# Shaping a minibinder against peptide deformylase

How can one small protein meet a surface that is both oily and charged? This site on bacterial peptide deformylase mixes aromatic rings, prolines and aliphatic side chains with acidic residues and exposed backbone. Covering nonpolar surface is generally favorable, but polar groups that lose their water need new partners.

Target sequence: MLKKIVIYPDSVLKKASEEIADIDGAVVGLARDMAETMYAAPGIGLAAPQVGVLKRIVVLDVPLDEDRTSGLIKLANPVLVESEGEVDWEEGCLSLPGLYENVRRRAKVLVKGIDIETGREREIEADGLLAIALQHEIDHLDGVLFIDRLSPLKRKLALKKYQKLLEERAKEL

Starting binder, 63 residues: MPSLYAFLEYVLAKFKGKSLEPAIKFLKKAAKKVKPGSPEYVFLLVAMRDVRERYKEEEEKKQ

Predicted starting complex, target first:
Amino acid sequence: MLKKIVIYPDSVLKKASEEIADIDGAVVGLARDMAETMYAAPGIGLAAPQVGVLKRIVVLDVPLDEDRTSGLIKLANPVLVESEGEVDWEEGCLSLPGLYENVRRRAKVLVKGIDIETGREREIEADGLLAIALQHEIDHLDGVLFIDRLSPLKRKLALKKYQKLLEERAKEL
Amino acid sequence: MPSLYAFLEYVLAKFKGKSLEPAIKFLKKAAKKVKPGSPEYVFLLVAMRDVRERYKEEEEKKQ
């Protein structure tokens, strides 16, 4: 089932999400709905707060190159275990439509979580766009948006751009 | 930048009735014209993912 994507400045996007104790039918169903919503948007990742649910669930399907993707990843309780290096990447977010900003991220990461499909622990070693997307989605679970990674001045300018984009969307309705 | 949904529908319409290969070749050619890692490049990679998925769905419907 398609879910409505929550748009900044909705307060749910700034709240911490709760850990998943058990992979039950509700968690499996939510992750499926989140994946459907991500593909329909379309996007490469989505966190449960972006559909109004404060649970530590993320879904991703990230292109690795012109021929391969990560496949569909559905994780509960993902944590960044290790990281190294830095890279700047121009990021966007489905919850801040039309806004793109350069964000500094760790270049390589090791993420642990529970694979919602199998119920087993999973480790994901990532670089490139997958590393960036994992960090971006995990930040959502802590109420952190990609604009919160900018300098105070750049964040202010980004919010001015976003306000203008919102006003243009309102005129089209 | 046009929405990815609108661009996806454009590509699917452009290559209607053809195999997957010409559509992917078109997208790969477009990707060569942009900076790797740019938002435009990522947009084209996502388009390739989604075009492949749409062709796979069509093949399954024939069976």

All structures and outcomes here are computed, not measured in an experiment. Each variant is compared with its parent, the best design so far, and all mutations are in the binder.

1. What does Y5F do in helix 1, where the binder's Tyr5 grazes target Pro42? Predicted binding is about the same, and the parent stays. Phe5 lightly brushes target Ala41 and Pro42, so the hydroxyl appears to contribute little in this setting.

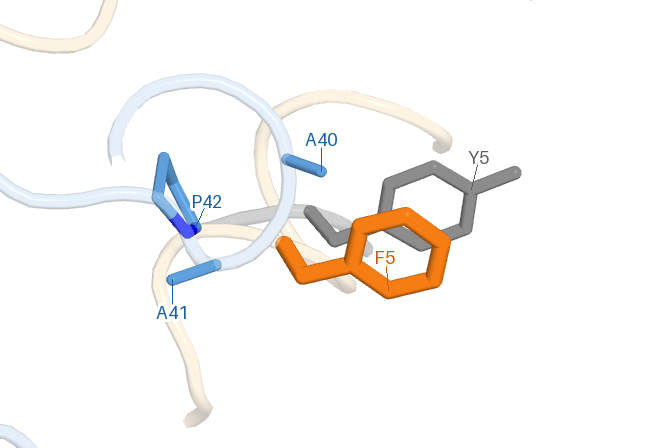
Y5F near target Ala40, Ala41 and Pro42, with the old side chain gray, the new one orange and target residues blue. In every panel, a dashed line is a polar contact in that particular model; the description keeps to bonds found in a majority of the models.

2. Asp50, in the binder's helix 3, also just reaches target Pro42, so what follows when D50R reverses its charge? The variant is predicted to bind far worse and is dropped. It cannot be placed reliably on the target, leaving no contacts to explain the result. A long, positive side chain may be hard to accommodate beside the binder's own Arg49.

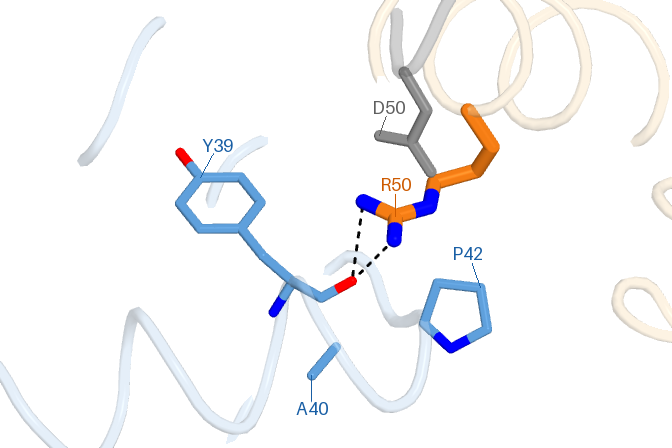
D50R with target Tyr39, Ala40 and Pro42.

3. How does V42L/M48P fare, changing two helix 3 residues that rest against target Leu129 and Glu66, respectively? It scores far below the parent and is discarded. No dependable arrangement of the complex emerges. Proline lacks the backbone hydrogen that a helix normally uses, and leucine may crowd the space valine filled, but either or both could be responsible.

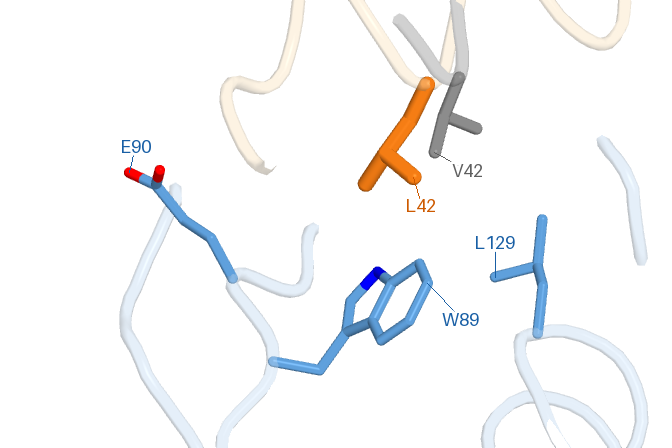
V42L, laid onto the parent's pose, with target Trp89, Glu90 and Leu129.

4. What happens with P39L at the start of helix 3, where the binder's proline lies against target Glu90? Predicted binding is stronger, and this variant becomes the parent. Leu39 contacts target Tyr100, as does the binder's Phe43, while binder Tyr41 gains a hydrogen bond to target Glu66. Leucine's longer reach probably helps form a small hydrophobic cluster around the target's ring.

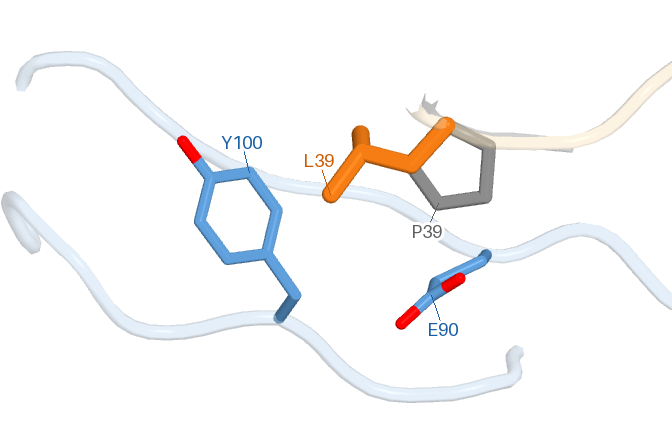
P39L with target Glu90 and Tyr100.

5. With the binder's Phe43 now against target Tyr100, what is the effect of F43V? The variant is predicted to bind more weakly, so phenylalanine stays. Val43 makes no lasting contact with the target, and the hydrogen bond from binder Tyr41 to target Glu66 disappears. Valine is still hydrophobic but seems too short to span the gap.

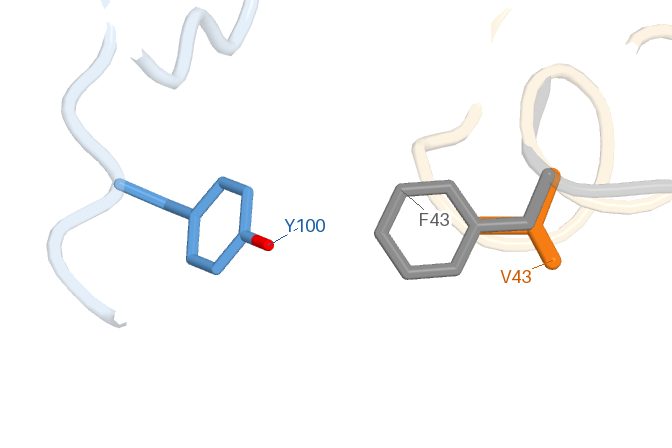
F43V with target Tyr100.

6. What comes of M1R/L39I, which replaces a terminal methionine with no regular partner and the leucine beside target Tyr100? It is predicted to bind better, and both mutations carry forward. Arg1 and Ile39 each touch target Tyr100, and Ile39 also meets target Glu90, hydrogen bonding to it through the binder backbone. Binder Gly37 gains a backbone hydrogen bond to Glu90, and binder Tyr5 settles against target Pro42.

These gains apparently outweigh the costs: binder Glu40 approaches the like charge of target Glu90, and binder Tyr41, Leu45 and Val46 lose their respective contacts with target Glu66, Asp65 and Pro63. Neither mutation can be credited alone.

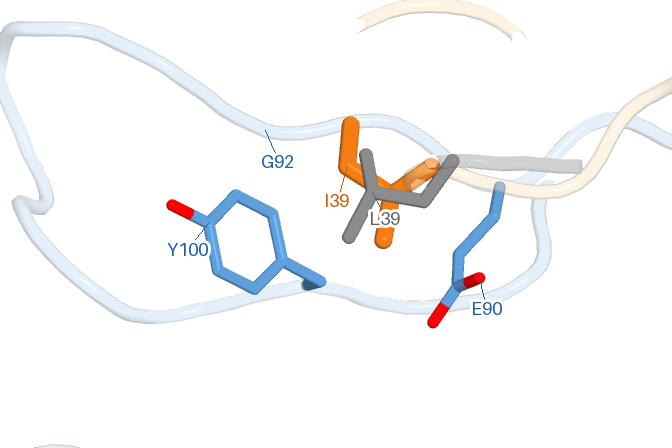
L39I with target Glu90, Gly92 and Tyr100.

7. The binder's Val42 sits against target Trp89 and Leu129, so how does V42M compare? By the model, it is far less likely to bind, and valine is kept. The variant finds no convincing placement. Together with the earlier leucine variant, this suggests a snug space that suits a compact, branched side chain better than a longer one.

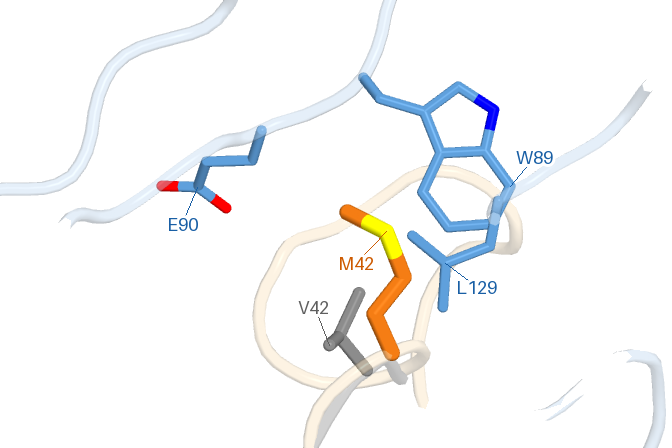
V42M, laid onto the parent's pose, with target Trp89, Glu90 and Leu129.

8. What does G37K change in the binder loop whose glycine shares a backbone hydrogen bond with target Glu90? The variant is predicted to bind more tightly and becomes the parent. Lys37 preserves that bond and lies along target Val87 and Trp89. Lysine has a long hydrocarbon stem beneath its charge, which likely covers nonpolar surface that glycine left bare.

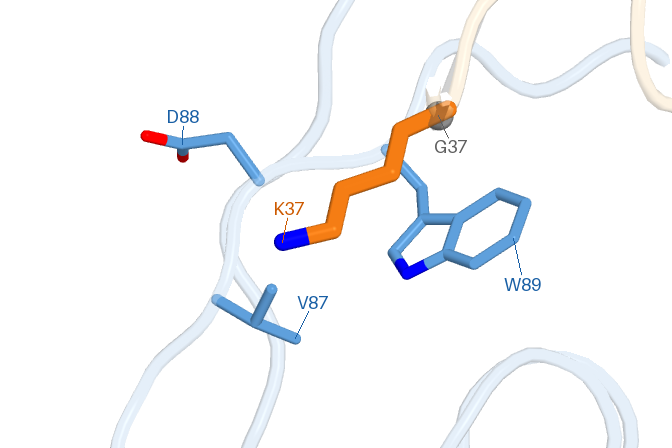
G37K with target Val87, Asp88 and Trp89.

9. How does L45F/D50M turn out, given that binder Leu45 contacts target Pro63 and Glu66 while Asp50 skims target Pro42? It scores below the parent and is set aside. Phe45 keeps leucine's partners and adds target Asp65, and Met50 engages Pro42 more fully. The added contacts do not explain the decline, and the two mutations cannot be separated.

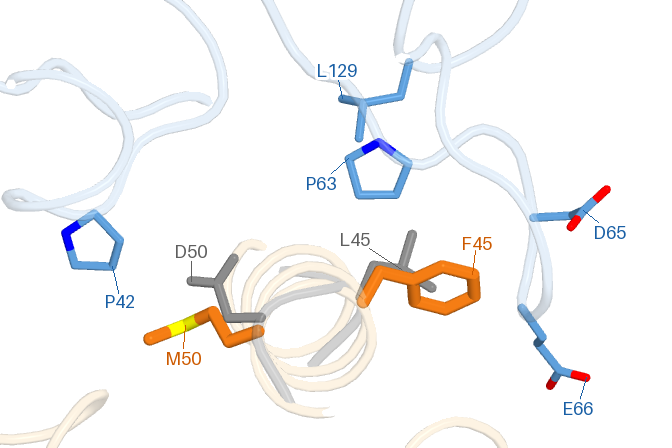
L45F/D50M with target Pro42, Pro63, Asp65, Glu66 and Leu129.

10. What about F7L/A31H/E53M, where binder Ala31 in helix 2 grazes target Glu66 and the other two residues have no settled target partner? Predicted binding is stronger, and all three mutations are kept. His31 rests against Glu66 and hydrogen bonds to it, Met53 meets target Tyr39, and Leu7 stays out of contact. Binder Leu45 also regains target Asp65, while binder Val46 reaches target Ile44 and Pro63. A polar partner for the acid and a nonpolar one for the ring are plausible contributors, though neither is tested alone.

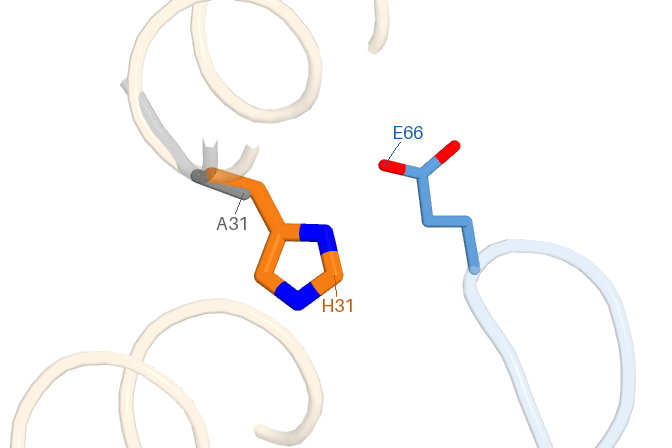
A31H with target Glu66.

11. Binder Met48 touches target Glu66, and binder Asp50 brushes target Pro42. Between them, Arg49 contacts target Tyr39 and Thr69 and hydrogen bonds to the backbone of target Gly43 and Asp61. What does M48R/R49F/D50E do? It is predicted to bind far more weakly, and the parent stands.

Arg48 forms a salt bridge and a hydrogen bond with target Glu66, Phe49 lies along the target loop between Pro63 and Thr69, and Glu50 makes only glancing contact. However, phenylalanine cannot supply arginine's hydrogen bonds, a likely cost. Binder Lys28 also loses its hold on target Glu66 and Asp67, and binder His31 its hydrogen bond to Glu66, so the damage may be shared.

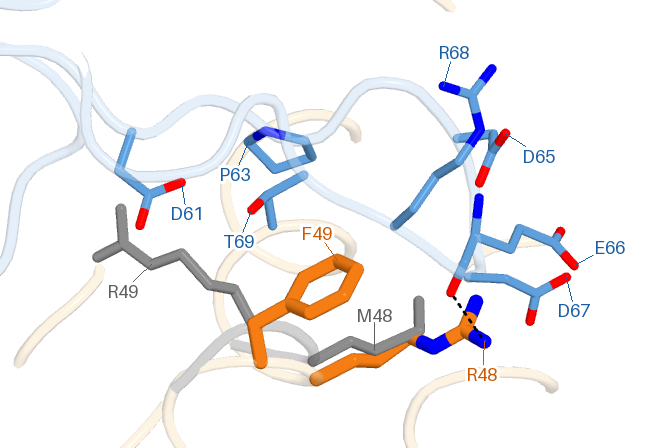
M48R/R49F with target Asp61, Pro63 and Asp65 through Thr69.

12. What is the effect of S3D near the binder's amino terminus, where serine lightly meets target Tyr100? The variant scores about level with the parent and is not adopted. Asp3 has no persistent target contact, suggesting that the serine's faint touch matters little.

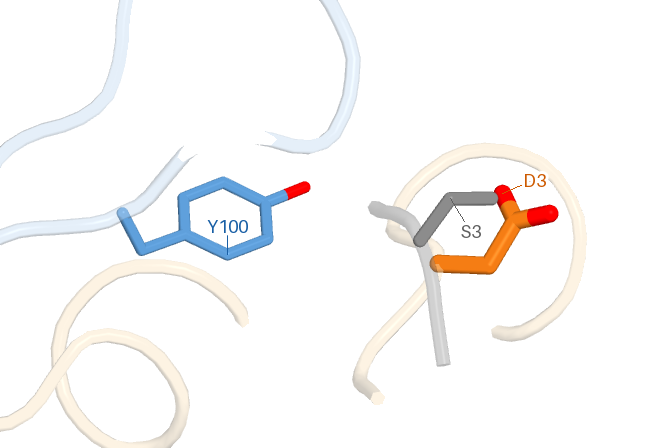
S3D with target Tyr100.

13. Binder Leu45 lies against target Pro63, Asp65 and Glu66, while binder Arg52 hydrogen bonds to the Glu66 backbone and forms a salt bridge with target Asp67. Where does L45Q/R52N leave the design? Predicted binding is far weaker, and neither mutation is kept. Gln45 retains only Pro63, and Asn52 loses touch with the target. Neutral amides probably replace neither leucine's nonpolar surface nor arginine's reach and charge, although each one's share is unknown.

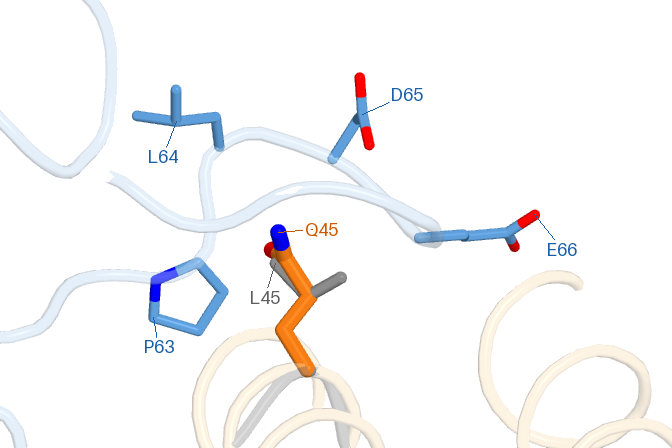
L45Q with target Pro63, Leu64, Asp65 and Glu66.

14. The binder's Tyr41 now leans on target Trp89, so what happens with Y41A? Predicted binding hardly changes, and the parent is retained. Ala41 falls out of contact and binder Val42 loses Trp89, while binder Arg1 recovers a contact with target Tyr100. That gain may offset the losses, or the Tyr41 ring may simply add little.

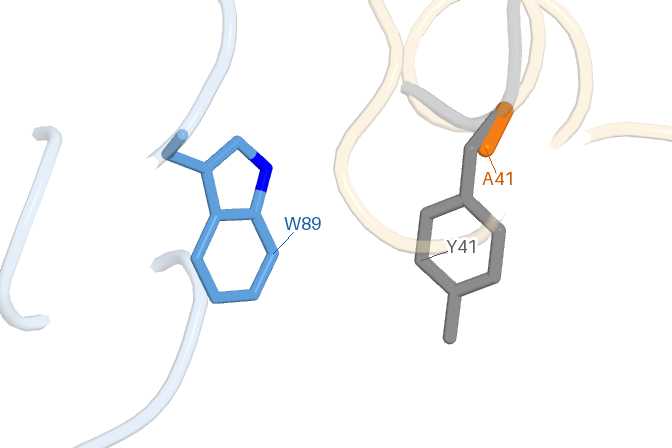
Y41A with target Trp89.

15. Binder Lys28, in helix 2, touches target Glu66 and pairs with the charge of target Asp67, while binder Arg49 bonds to the target backbone at Gly43 and Asp61. How does K28F/R49S compare? It is predicted to bind worse and is dropped. Phe28 still touches Glu66 but cannot form the salt bridge, and Ser49 only grazes target Thr69. Binder His31 and Leu45 lose target Glu66 and Asp65, respectively, though binder Leu8 gains target Pro42. The missing polar links are a likely cause, without singling out either mutation.

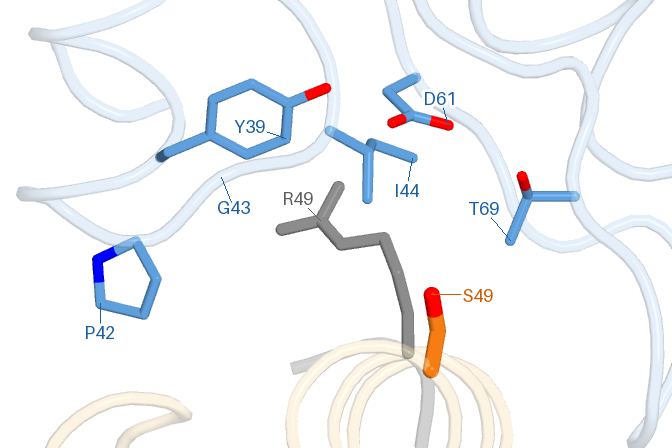
R49S with target Tyr39, Pro42, Gly43, Ile44, Asp61 and Thr69.

16. What does S38T do in the loop before helix 3, where the binder's serine just reaches target Glu90? The variant is predicted to bind about as well, and serine stays. Thr38 makes the same faint contact, so its extra methyl group seems to find nothing useful to cover.

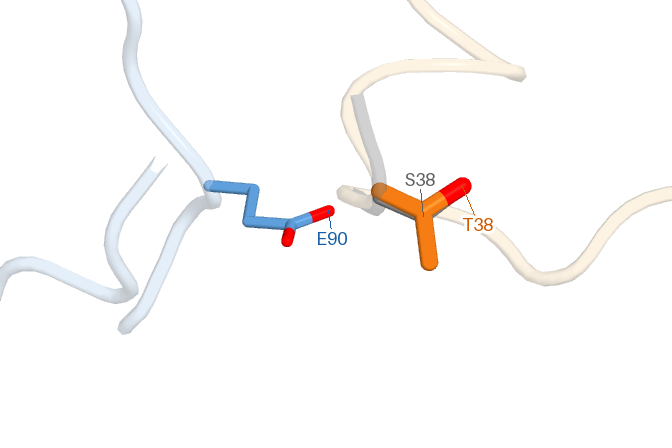
S38T with target Glu90.

17. How does F43V behave in the present parent, where Phe43 still meets target Tyr100 but nearby binder residues have changed? It scores below the parent and is not kept. Val43 again loses contact with the target, and this time binder Tyr5 slips from target Pro42. The same result in two backgrounds strengthens the inference that this position needs the ring's reach.

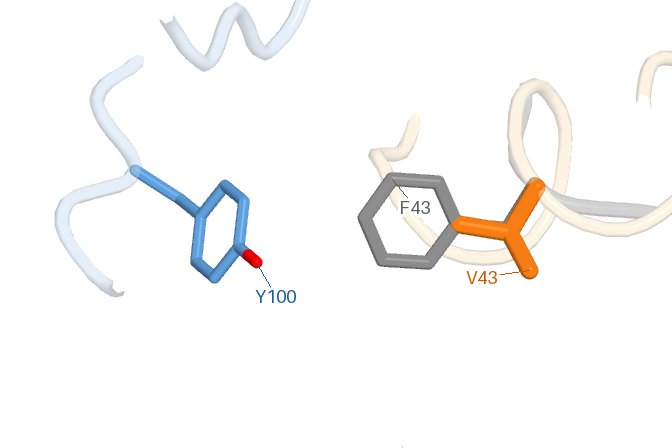
F43V with target Tyr100.

The best design overall is variant 10, which is predicted to bind far better than the start, with a confidently modelled interface. It carries M1R/F7L/A31H/G37K/P39I/E53M.

Final sequence: RPSLYALLEYVLAKFKGKSLEPAIKFLKKAHKKVKPKSIEYVFLLVAMRDVRMRYKEEEEKKQ

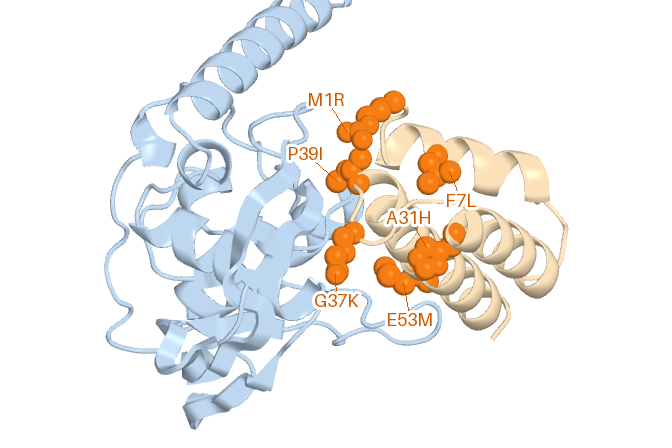
The final complex, with the target pale blue, the binder pale orange and side chains that differ from the start as orange spheres.

What does this target want from a binder? The predictions favor an interface carried mainly by helix 3, with nonpolar side chains sized to their places. Compact Val42 fits against target Trp89 and Leu129, while Phe43 and a branched hydrophobic residue at binder position 39 cover target Tyr100. Binder Leu45 and Val46 meet target Pro63, and Met53 meets target Tyr39. In the preceding loop, Lys37 lays its long side chain over target Val87 and Trp89 while its backbone bonds to target Glu90.

Around the target's acidic loop, the predictions favor hydrogen bond donors and positive charge: binder Lys28, His31 and Arg52 face target Glu66 and Asp67, and binder Arg49 reaches the target backbone at Gly43 and Asp61. Support for these four comes from combined mutations, so their individual weights remain uncertain.

Binder positions 3, 5, 38 and 41 tolerate the substitutions tried. The predictions argue against lengthening Val42, shortening Phe43 or placing arginine at position 50, and, less directly, against proline in the middle of helix 3 or trading the binder's interface arginines for neutral side chains.